The target was the auto-transporter adhesin head GIN domain-containing protein from Collinsella, possibly just one domain of it. Its site combined loops and neighbouring strands, and was met by a helical minibinder of 83 residues.

Target sequence: MLEGTYAVSAQTPVGSKRGEVTFSHGANGALRAVLNVRGLNIALSSARAEGDFFELSGTISHVLMGKVPFTCTGSVEGDRLIATARSGSVSISLSGMRKELSGRTA

Starting binder: SENEVYTPEEEDYLKHYAFMVIIDKRPDFLKFAKKNAKKLKGLSDAEKFIVWTDEKPDEVLSDVKDPELARKLKNMIKKVLSQ

The predicted pose of the binder on its target:
Amino acid sequence: MLEGTYAVSAQTPVGSKRGEVTFSHGANGALRAVLNVRGLNIALSSARAEGDFFELSGTISHVLMGKVPFTCTGSVEGDRLIATARSGSVSISLSGMRKELSGRTA
Amino acid sequence: SENEVYTPEEEDYLKHYAFMVIIDKRPDFLKFAKKNAKKLKGLSDAEKFIVWTDEKPDEVLSDVKDPELARKLKNMIKKVLSQ
């Protein structure tokens, strides 16, 4: 089951980066995804799922570089998320764990 | 060499790696730019980043452990920001 929020770690050539990914479904059953990585301006343009597998596409915006496209494919098994993001020929491994829902009183 | 020719695949790899360095190093770049504001007066942010890369490559490329890759990335950073 994809739904939920995952704390993720991205192993990039410039070091480990922490973030979150949230999967949900809209009223029509379409996958919705939000990806946040500290220090990055990320906008997703596509999210698709087949079972526990997902594919995301989007851009990272930067004042000097404009919009840099990326894709991210991966899967969830239980509470564990494993994925690979690609920007051009550079691949970035992501791994993560489902976060416990704390609610607003946490 | 600054004019080193790469295959299309290697150039794309170096370009996107350079993008990640530039993005990652923004906080340190802002510190450099503030500390050197008088020297950098009138330069664009891209030009300031190039100056930083030339003067302190070990700061810009501090996370790149392979010296040959660091050399190629130094040149690629200057190339992508000179456009």

The site included three stretches of the target: P13, V14 and nearby K17; H62 through M65, with V68; and S87 through V90, with I92. The binder's first helix reached all three. All structures and changes in binding described here came from computation, not from laboratory measurement. Each step altered the best design so far, called the reference, and was compared with it.

The first step changed the binder's E to L at position 9 and H to Y at position 16, both in the first helix. E9 had grazed target S89, while H16 lay against target S87, G88 and V90. Computed binding went down, and the starting design remained the reference. The variant could not be placed reliably. Crowding by the larger tyrosine was plausible, but neither substitution was tested alone.

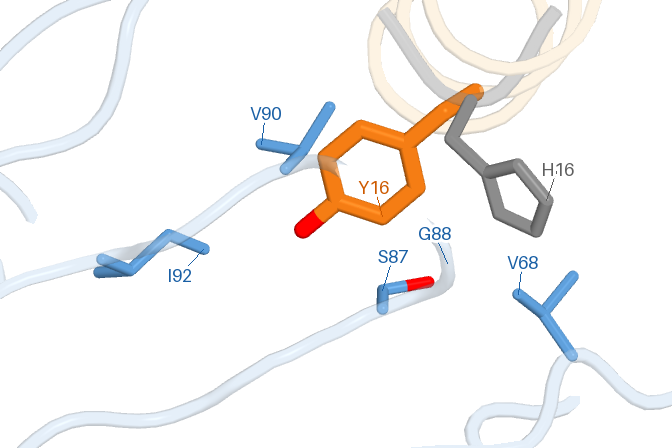
H to Y at position 16, overlaid on the reference pose near target S87, G88 and V90, with the old side chain gray, the new one orange and target residues blue. Here and below, any dashes link polar atoms that lie close in one sampled model; the discussion ignores those that don't recur across predictions.

Next came D to T at position 24, whose aspartate had touched target V14 and formed a salt bridge with target K17. The substitution was predicted to weaken binding and was dropped. No dependable pose emerged, but a neutral threonine would presumably have forfeited the charge pairing.

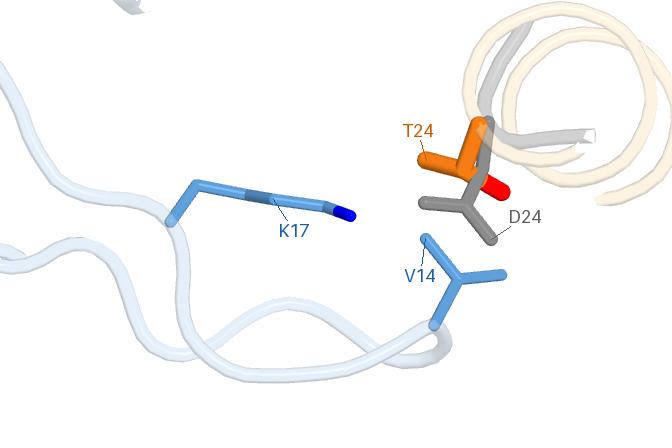
D to T at position 24, overlaid on the reference pose beside target V14 and K17.

The third step combined F to K at position 19 with V to I at position 21. F19 had rested on target M65 and V68, and V21 on target V14. The modelled interface improved, and both substitutions entered the reference. K19 retained M65 but not V68, and I21 stayed on V14. Binder Y17 gained contact with target V14 and V90, and binder D12 with target S89, while binder Y13 and H16 lost some packing. The helix may have settled differently, though which substitution helped was unresolved.

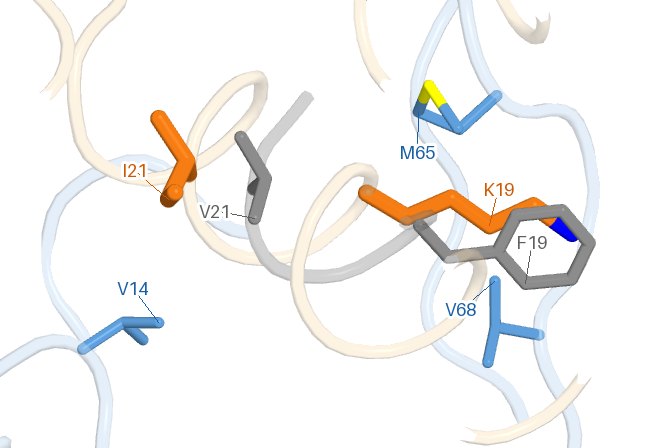
F to K at position 19 and V to I at position 21, with target V14, M65 and V68.

I to Y at position 23 replaced a first-helix residue nestled against target H62 and M65. Computed binding fell sharply, so isoleucine stayed. The variant's placement was uncertain; a long ring with a polar tip probably fitted poorly where a compact aliphatic group had sat.

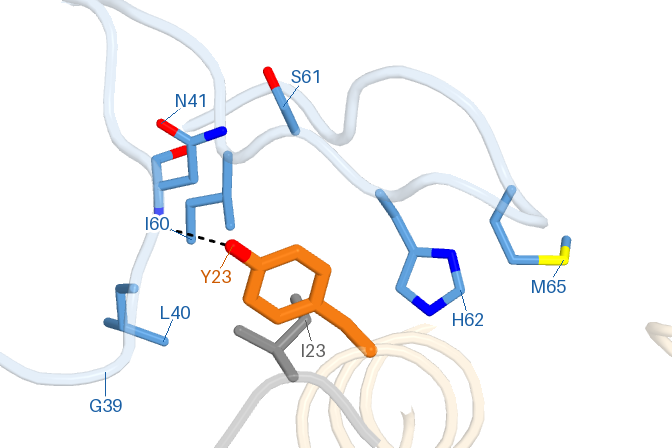
I to Y at position 23, near target L40, H62 and M65.

The following step made Y to L at position 13 and Y to F at position 17. Binder Y13 had only brushed target P13 and V90, whereas Y17 lay against target P13, V14 and V90. The modelled interface deteriorated greatly, and neither substitution was kept. There was no trustworthy pose to inspect. Losing the Y17 hydroxyl may have mattered, since that residue had hydrogen-bonded to the target backbone in the starting design, but the leucine could also have been responsible.

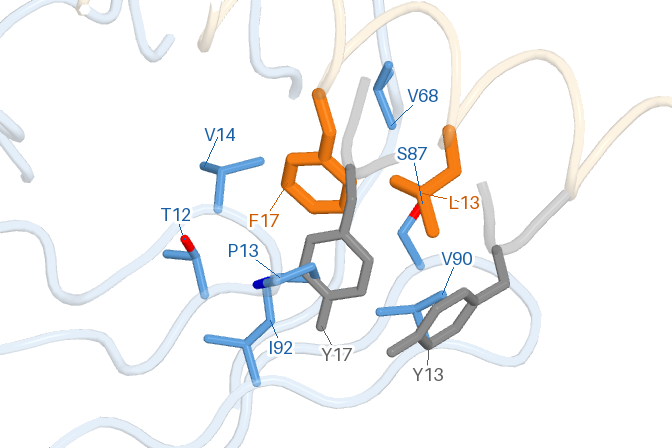
Y to L at position 13 and Y to F at position 17, with target P13, V14 and V90.

I to Y at position 21 exchanged a side chain that leaned on target V14. This was predicted to weaken binding severely, and the reference stood. Although the complex was too uncertain to read, tyrosine was probably too bulky for a space that had accepted valine and isoleucine.

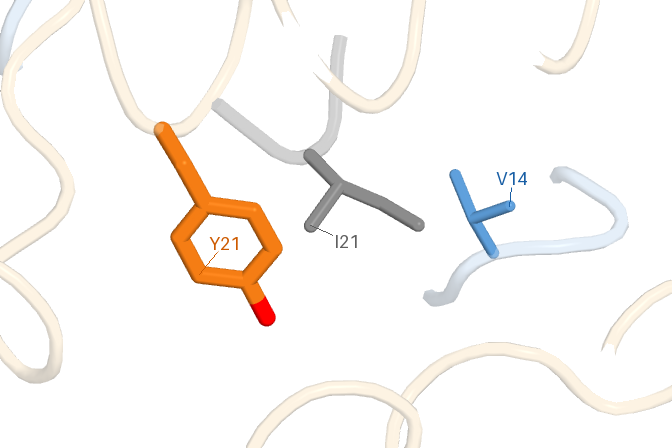
I to Y at position 21, overlaid on the reference pose beside target V14.

Farther along the first helix, R to A at position 26 shortened a residue that just reached target H62. Computed binding went down, and arginine was retained. Alanine remained marginally in touch with H62. Elsewhere, binder Y17 traded its packing on target V14 and V90 for a hydrogen bond to the target P13 backbone, and binder D12 lost packing on target S89, suggesting an indirect effect on how the helix sat.

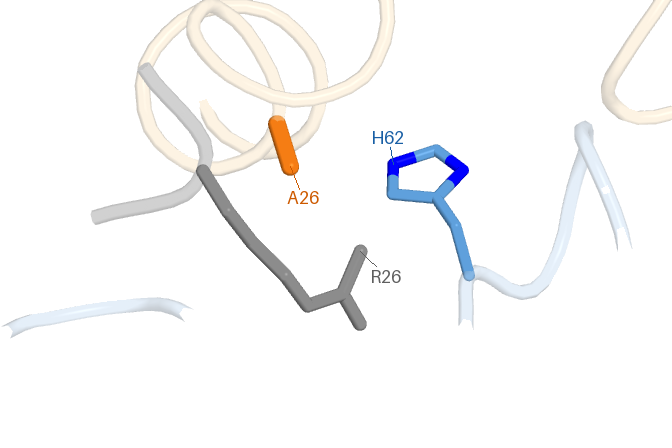
R to A at position 26, beside target H62.

The eighth step made Y to T at position 13, where the tyrosine had skimmed target P13 and V90. Computed binding rose markedly, and this variant became the reference. T13 settled against V90, binder H16 regained target G88, and binder M20 picked up target T12 and I92 while leaving target K17. The small, branched threonine probably let the helix seat more closely than the large ring had.

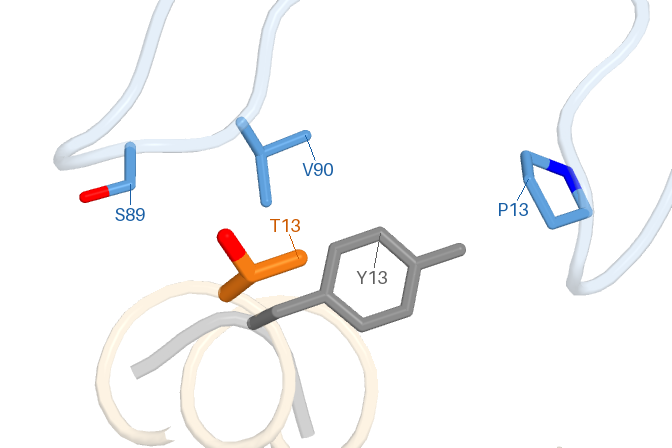
Y to T at position 13, with target P13, S89 and V90.

M to V at position 20 was then paired with D to A at position 63. M20 had spanned target T12, V14 and I92, while D63, in a binder loop, lightly met target P13, V14 and G15. The pair was predicted to weaken binding greatly and was discarded. No reliable pose resulted. Valine plausibly lacked methionine's reach, although a cost from the loop substitution could not be excluded.

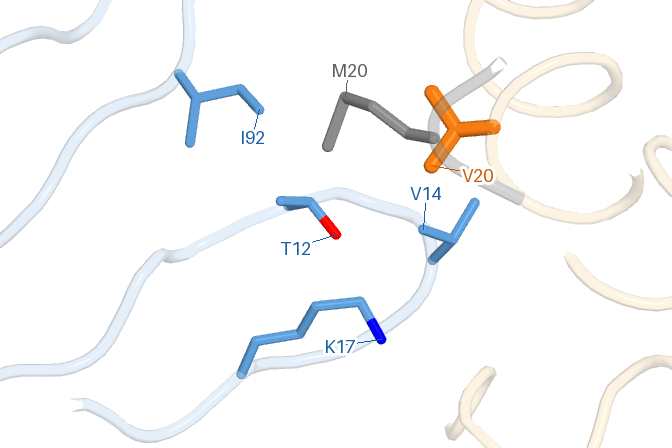
M to V at position 20, among target T12, V14, K17 and I92.

Another step brought H to Q at position 16 and P to R at position 27. H16 had covered target S87, G88 and V90; P27 had no lasting target partner. Computed binding was essentially unchanged, and so the reference stayed. Q16 preserved the packing and hydrogen-bonded to S87, while R27 approached the similarly charged target R38. A gain and a repulsion may have cancelled, or both may have mattered little.

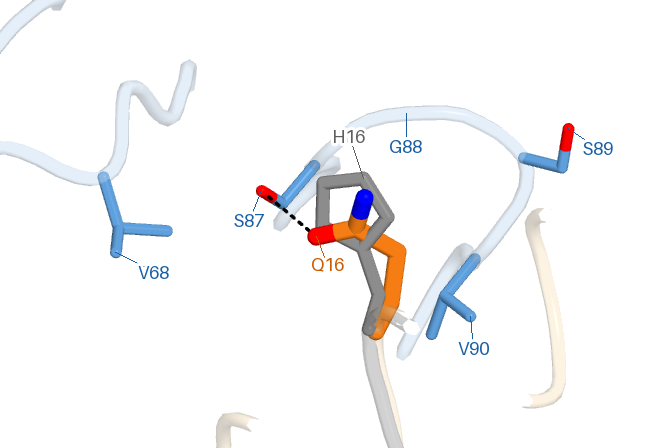
H to Q at position 16, facing target S87, G88 and V90.

E to R at position 9 came with L to V at position 69. E9 had sat at the fringe of target S89, and L69, in the binder's fourth helix, against target P13. The modelled interface deteriorated badly, and both were left behind. R9 still only grazed S89, but V69 made no consistent target contact. Binder M20 also lost target T12, and binder R26 its packing on target H62. Uncovering the proline seemed the likelier cause, though it was not isolated.

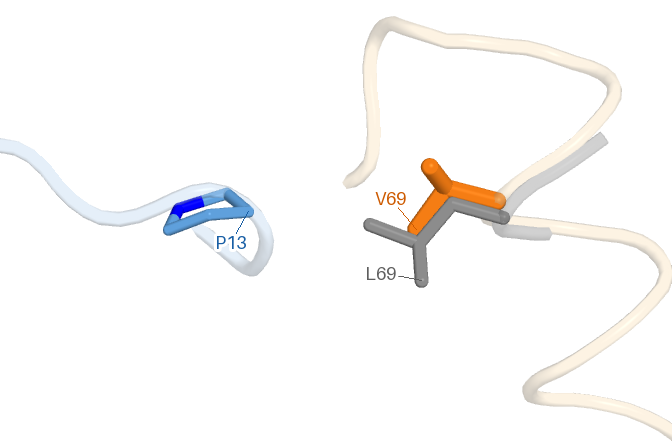
L to V at position 69, near target P13.

The twelfth step made L to A at position 69 and L to R at position 81. These fourth-helix leucines had contacted target P13 and L64, respectively. Computed binding dropped steeply, so both leucines stayed. The binder had no well-defined placement, but either substitution could have removed hydrophobic cover, one by shrinking the side chain and the other by introducing charge.

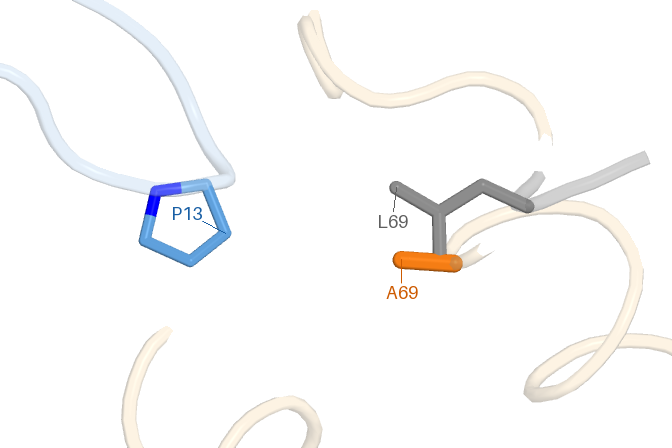
L to A at position 69, near target P13.

R to E at position 26 reversed the charge of a residue that by now lay along target H62 and V63. The substitution was predicted to weaken binding and was not adopted. E26 touched H62 and hydrogen-bonded to it, but no longer reached V63. The new bond apparently did not repay the reduced coverage.

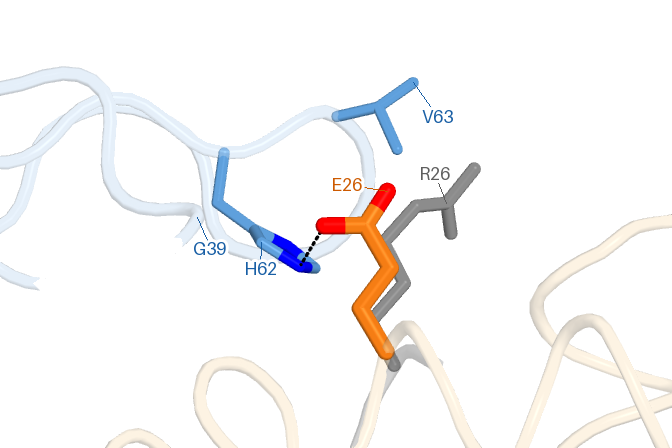
R to E at position 26, with target G39, H62 and V63.

D to A at position 12 replaced a first-helix aspartate that sat against target S89 and hydrogen-bonded to both its side chain and its backbone. A large fall in computed binding followed, leaving the reference in place. A12 scarcely reached S89. New hydrogen bonds from binder H16 to the target S87 backbone, and from the binder I22 backbone to target H62, did not compensate. The carboxylate probably anchored the S89 loop in a way a methyl group could not.

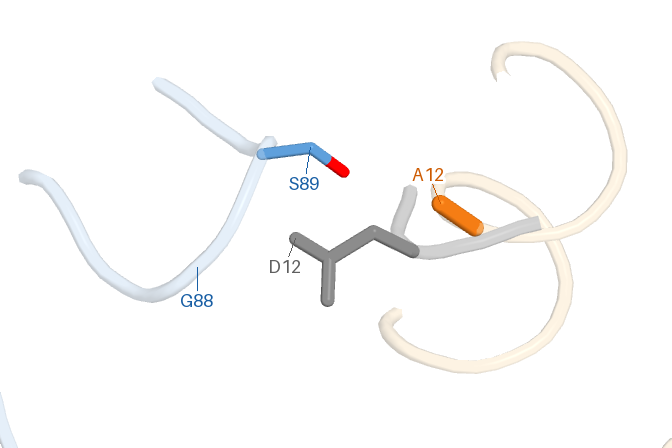
D to A at position 12, beside target G88 and S89.

The next step joined D to L at position 12 with I to Y at position 21, altering the binder's partners for target S89 and V14. The modelled interface deteriorated severely, and neither was carried forward. No credible pose was available. Leucine's side chain could not supply aspartate's hydrogen bonds, and the tyrosine had already been costly alone, so both may have contributed.

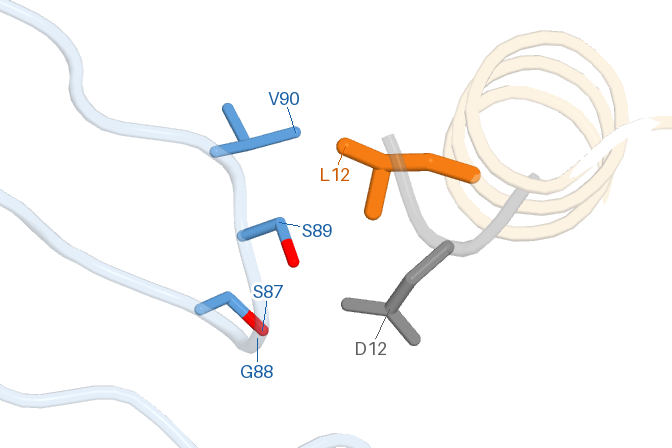
D to L at position 12, overlaid on the reference pose near target S87 through V90.

K to Q at position 65 accompanied L to F at position 69. K65, in a binder loop, had glanced off target P13, on which L69 rested. Computed binding held about level, and the reference was kept. Q65 remained peripheral and F69 still covered P13, while binder M20 swapped target T12 for K17. Together with the valine and alanine variants, this suggested that position 69 needed a hydrophobic group long enough to reach the proline.

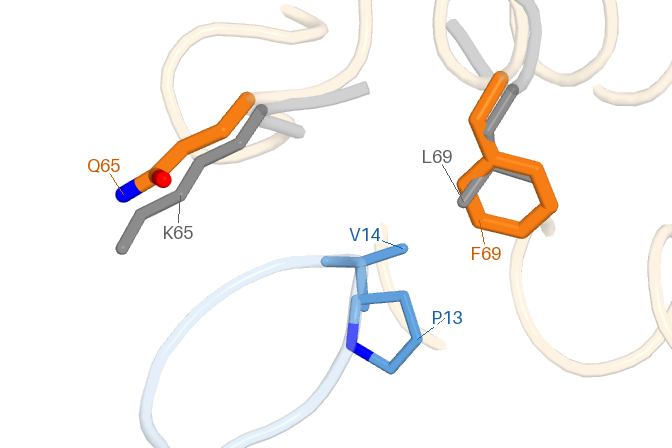
K to Q at position 65 and L to F at position 69, with target P13 and V14.

The seventeenth step made I to V at position 21 and R to Y at position 26. I21 had touched target V14, and R26 target H62 and V63. The pair was predicted to strengthen binding and became the reference. V21 kept V14, while Y26 held H62 and V63 and extended to target L64. A broad ring plausibly suited this largely hydrophobic stretch better than arginine, although the return to valine may have shared the credit.

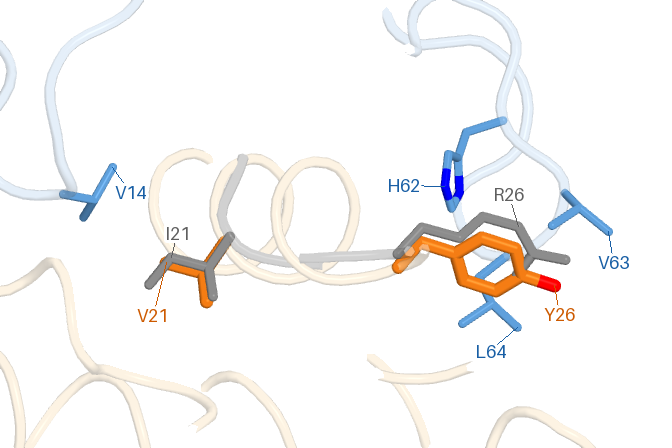
I to V at position 21 and R to Y at position 26, with target V14, H62, V63 and L64.

D to R at position 24 was tried with Y to R at position 26. D24 had paired with target K17, and Y26 had lain across target H62, V63 and L64. Computed binding plunged, and the variant was set aside. Its pose was unresolved, but the likely costs were repulsion from K17 in place of a salt bridge, and loss of the ring's packing.

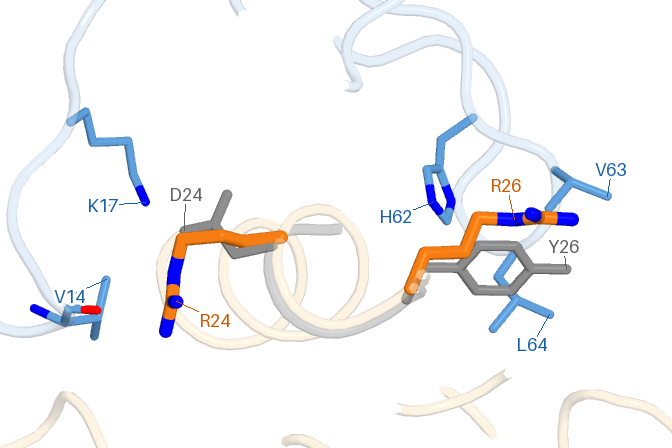
D to R at position 24 and Y to R at position 26, overlaid on the reference pose near target K17, H62, V63 and L64.

I to V at position 22 was combined with Y to F at position 26. I22 had contacted target L64 and M65, and Y26 target H62 through L64. The modelled interface was about as good as before, so the reference did not change. Both new residues kept those partners, and binder L81 gained target M65. The ring at position 26 therefore seemed to matter more than its hydroxyl.

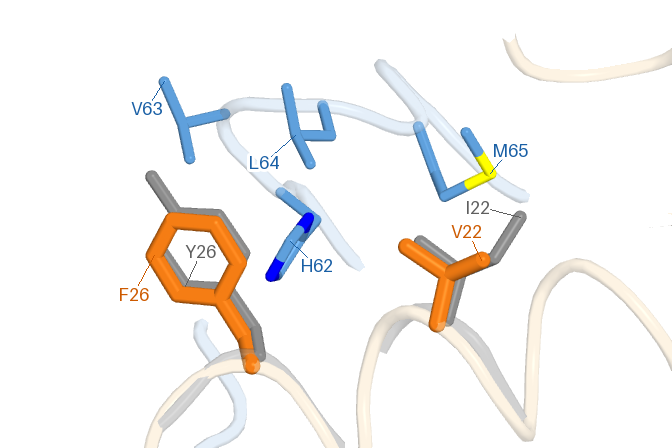
I to V at position 22 and Y to F at position 26, with target H62 through M65.

The best design overall was the reference from the seventeenth step. It differed from the start by Y to T at position 13, F to K at position 19 and R to Y at position 26. Its interface was modelled with confidence, and its computed binding was far above that of the start.

Final binder: SENEVYTPEEEDTLKHYAKMVIIDKYPDFLKFAKKNAKKLKGLSDAEKFIVWTDEKPDEVLSDVKDPELARKLKNMIKKVLSQ

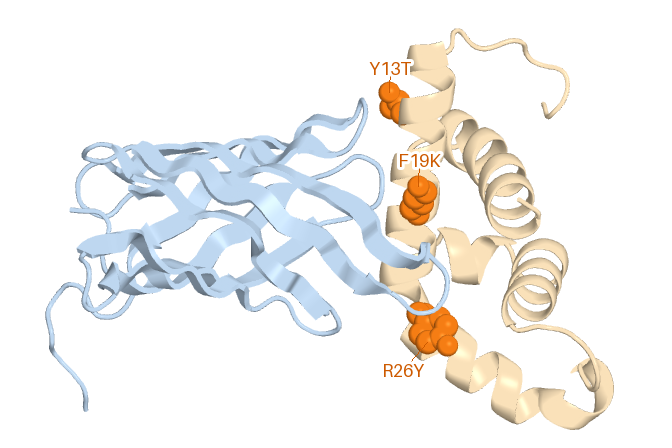
The final complex, with the target pale blue, the binder pale orange and side chains that differ from the start as orange spheres.

The predictions favored a binder whose first helix carried hydrophobic packing and acidic anchors: D12 hydrogen-bonding to target S89, and D24 pairing with target K17. Near target V90 they preferred a small threonine to tyrosine at position 13, with histidine or apparently glutamine at 16. Around target P13 and V14 they favored binder Y17, a long M20, a compact valine or isoleucine at 21, and leucine or phenylalanine at 69. Along target H62 through M65 they favored branched aliphatic residues at binder positions 22 and 23 and an aromatic ring at 26, supported by binder K19, F49 and V80.

Single substitutions argued against removing either acidic anchor, placing tyrosine at 21 or 23, or using alanine or glutamate at 26. With less certainty, because they came in pairs, the predictions also disfavored shortening binder residues 20 or 69, tyrosine at 16, phenylalanine at 17, and arginine at 24 or 81.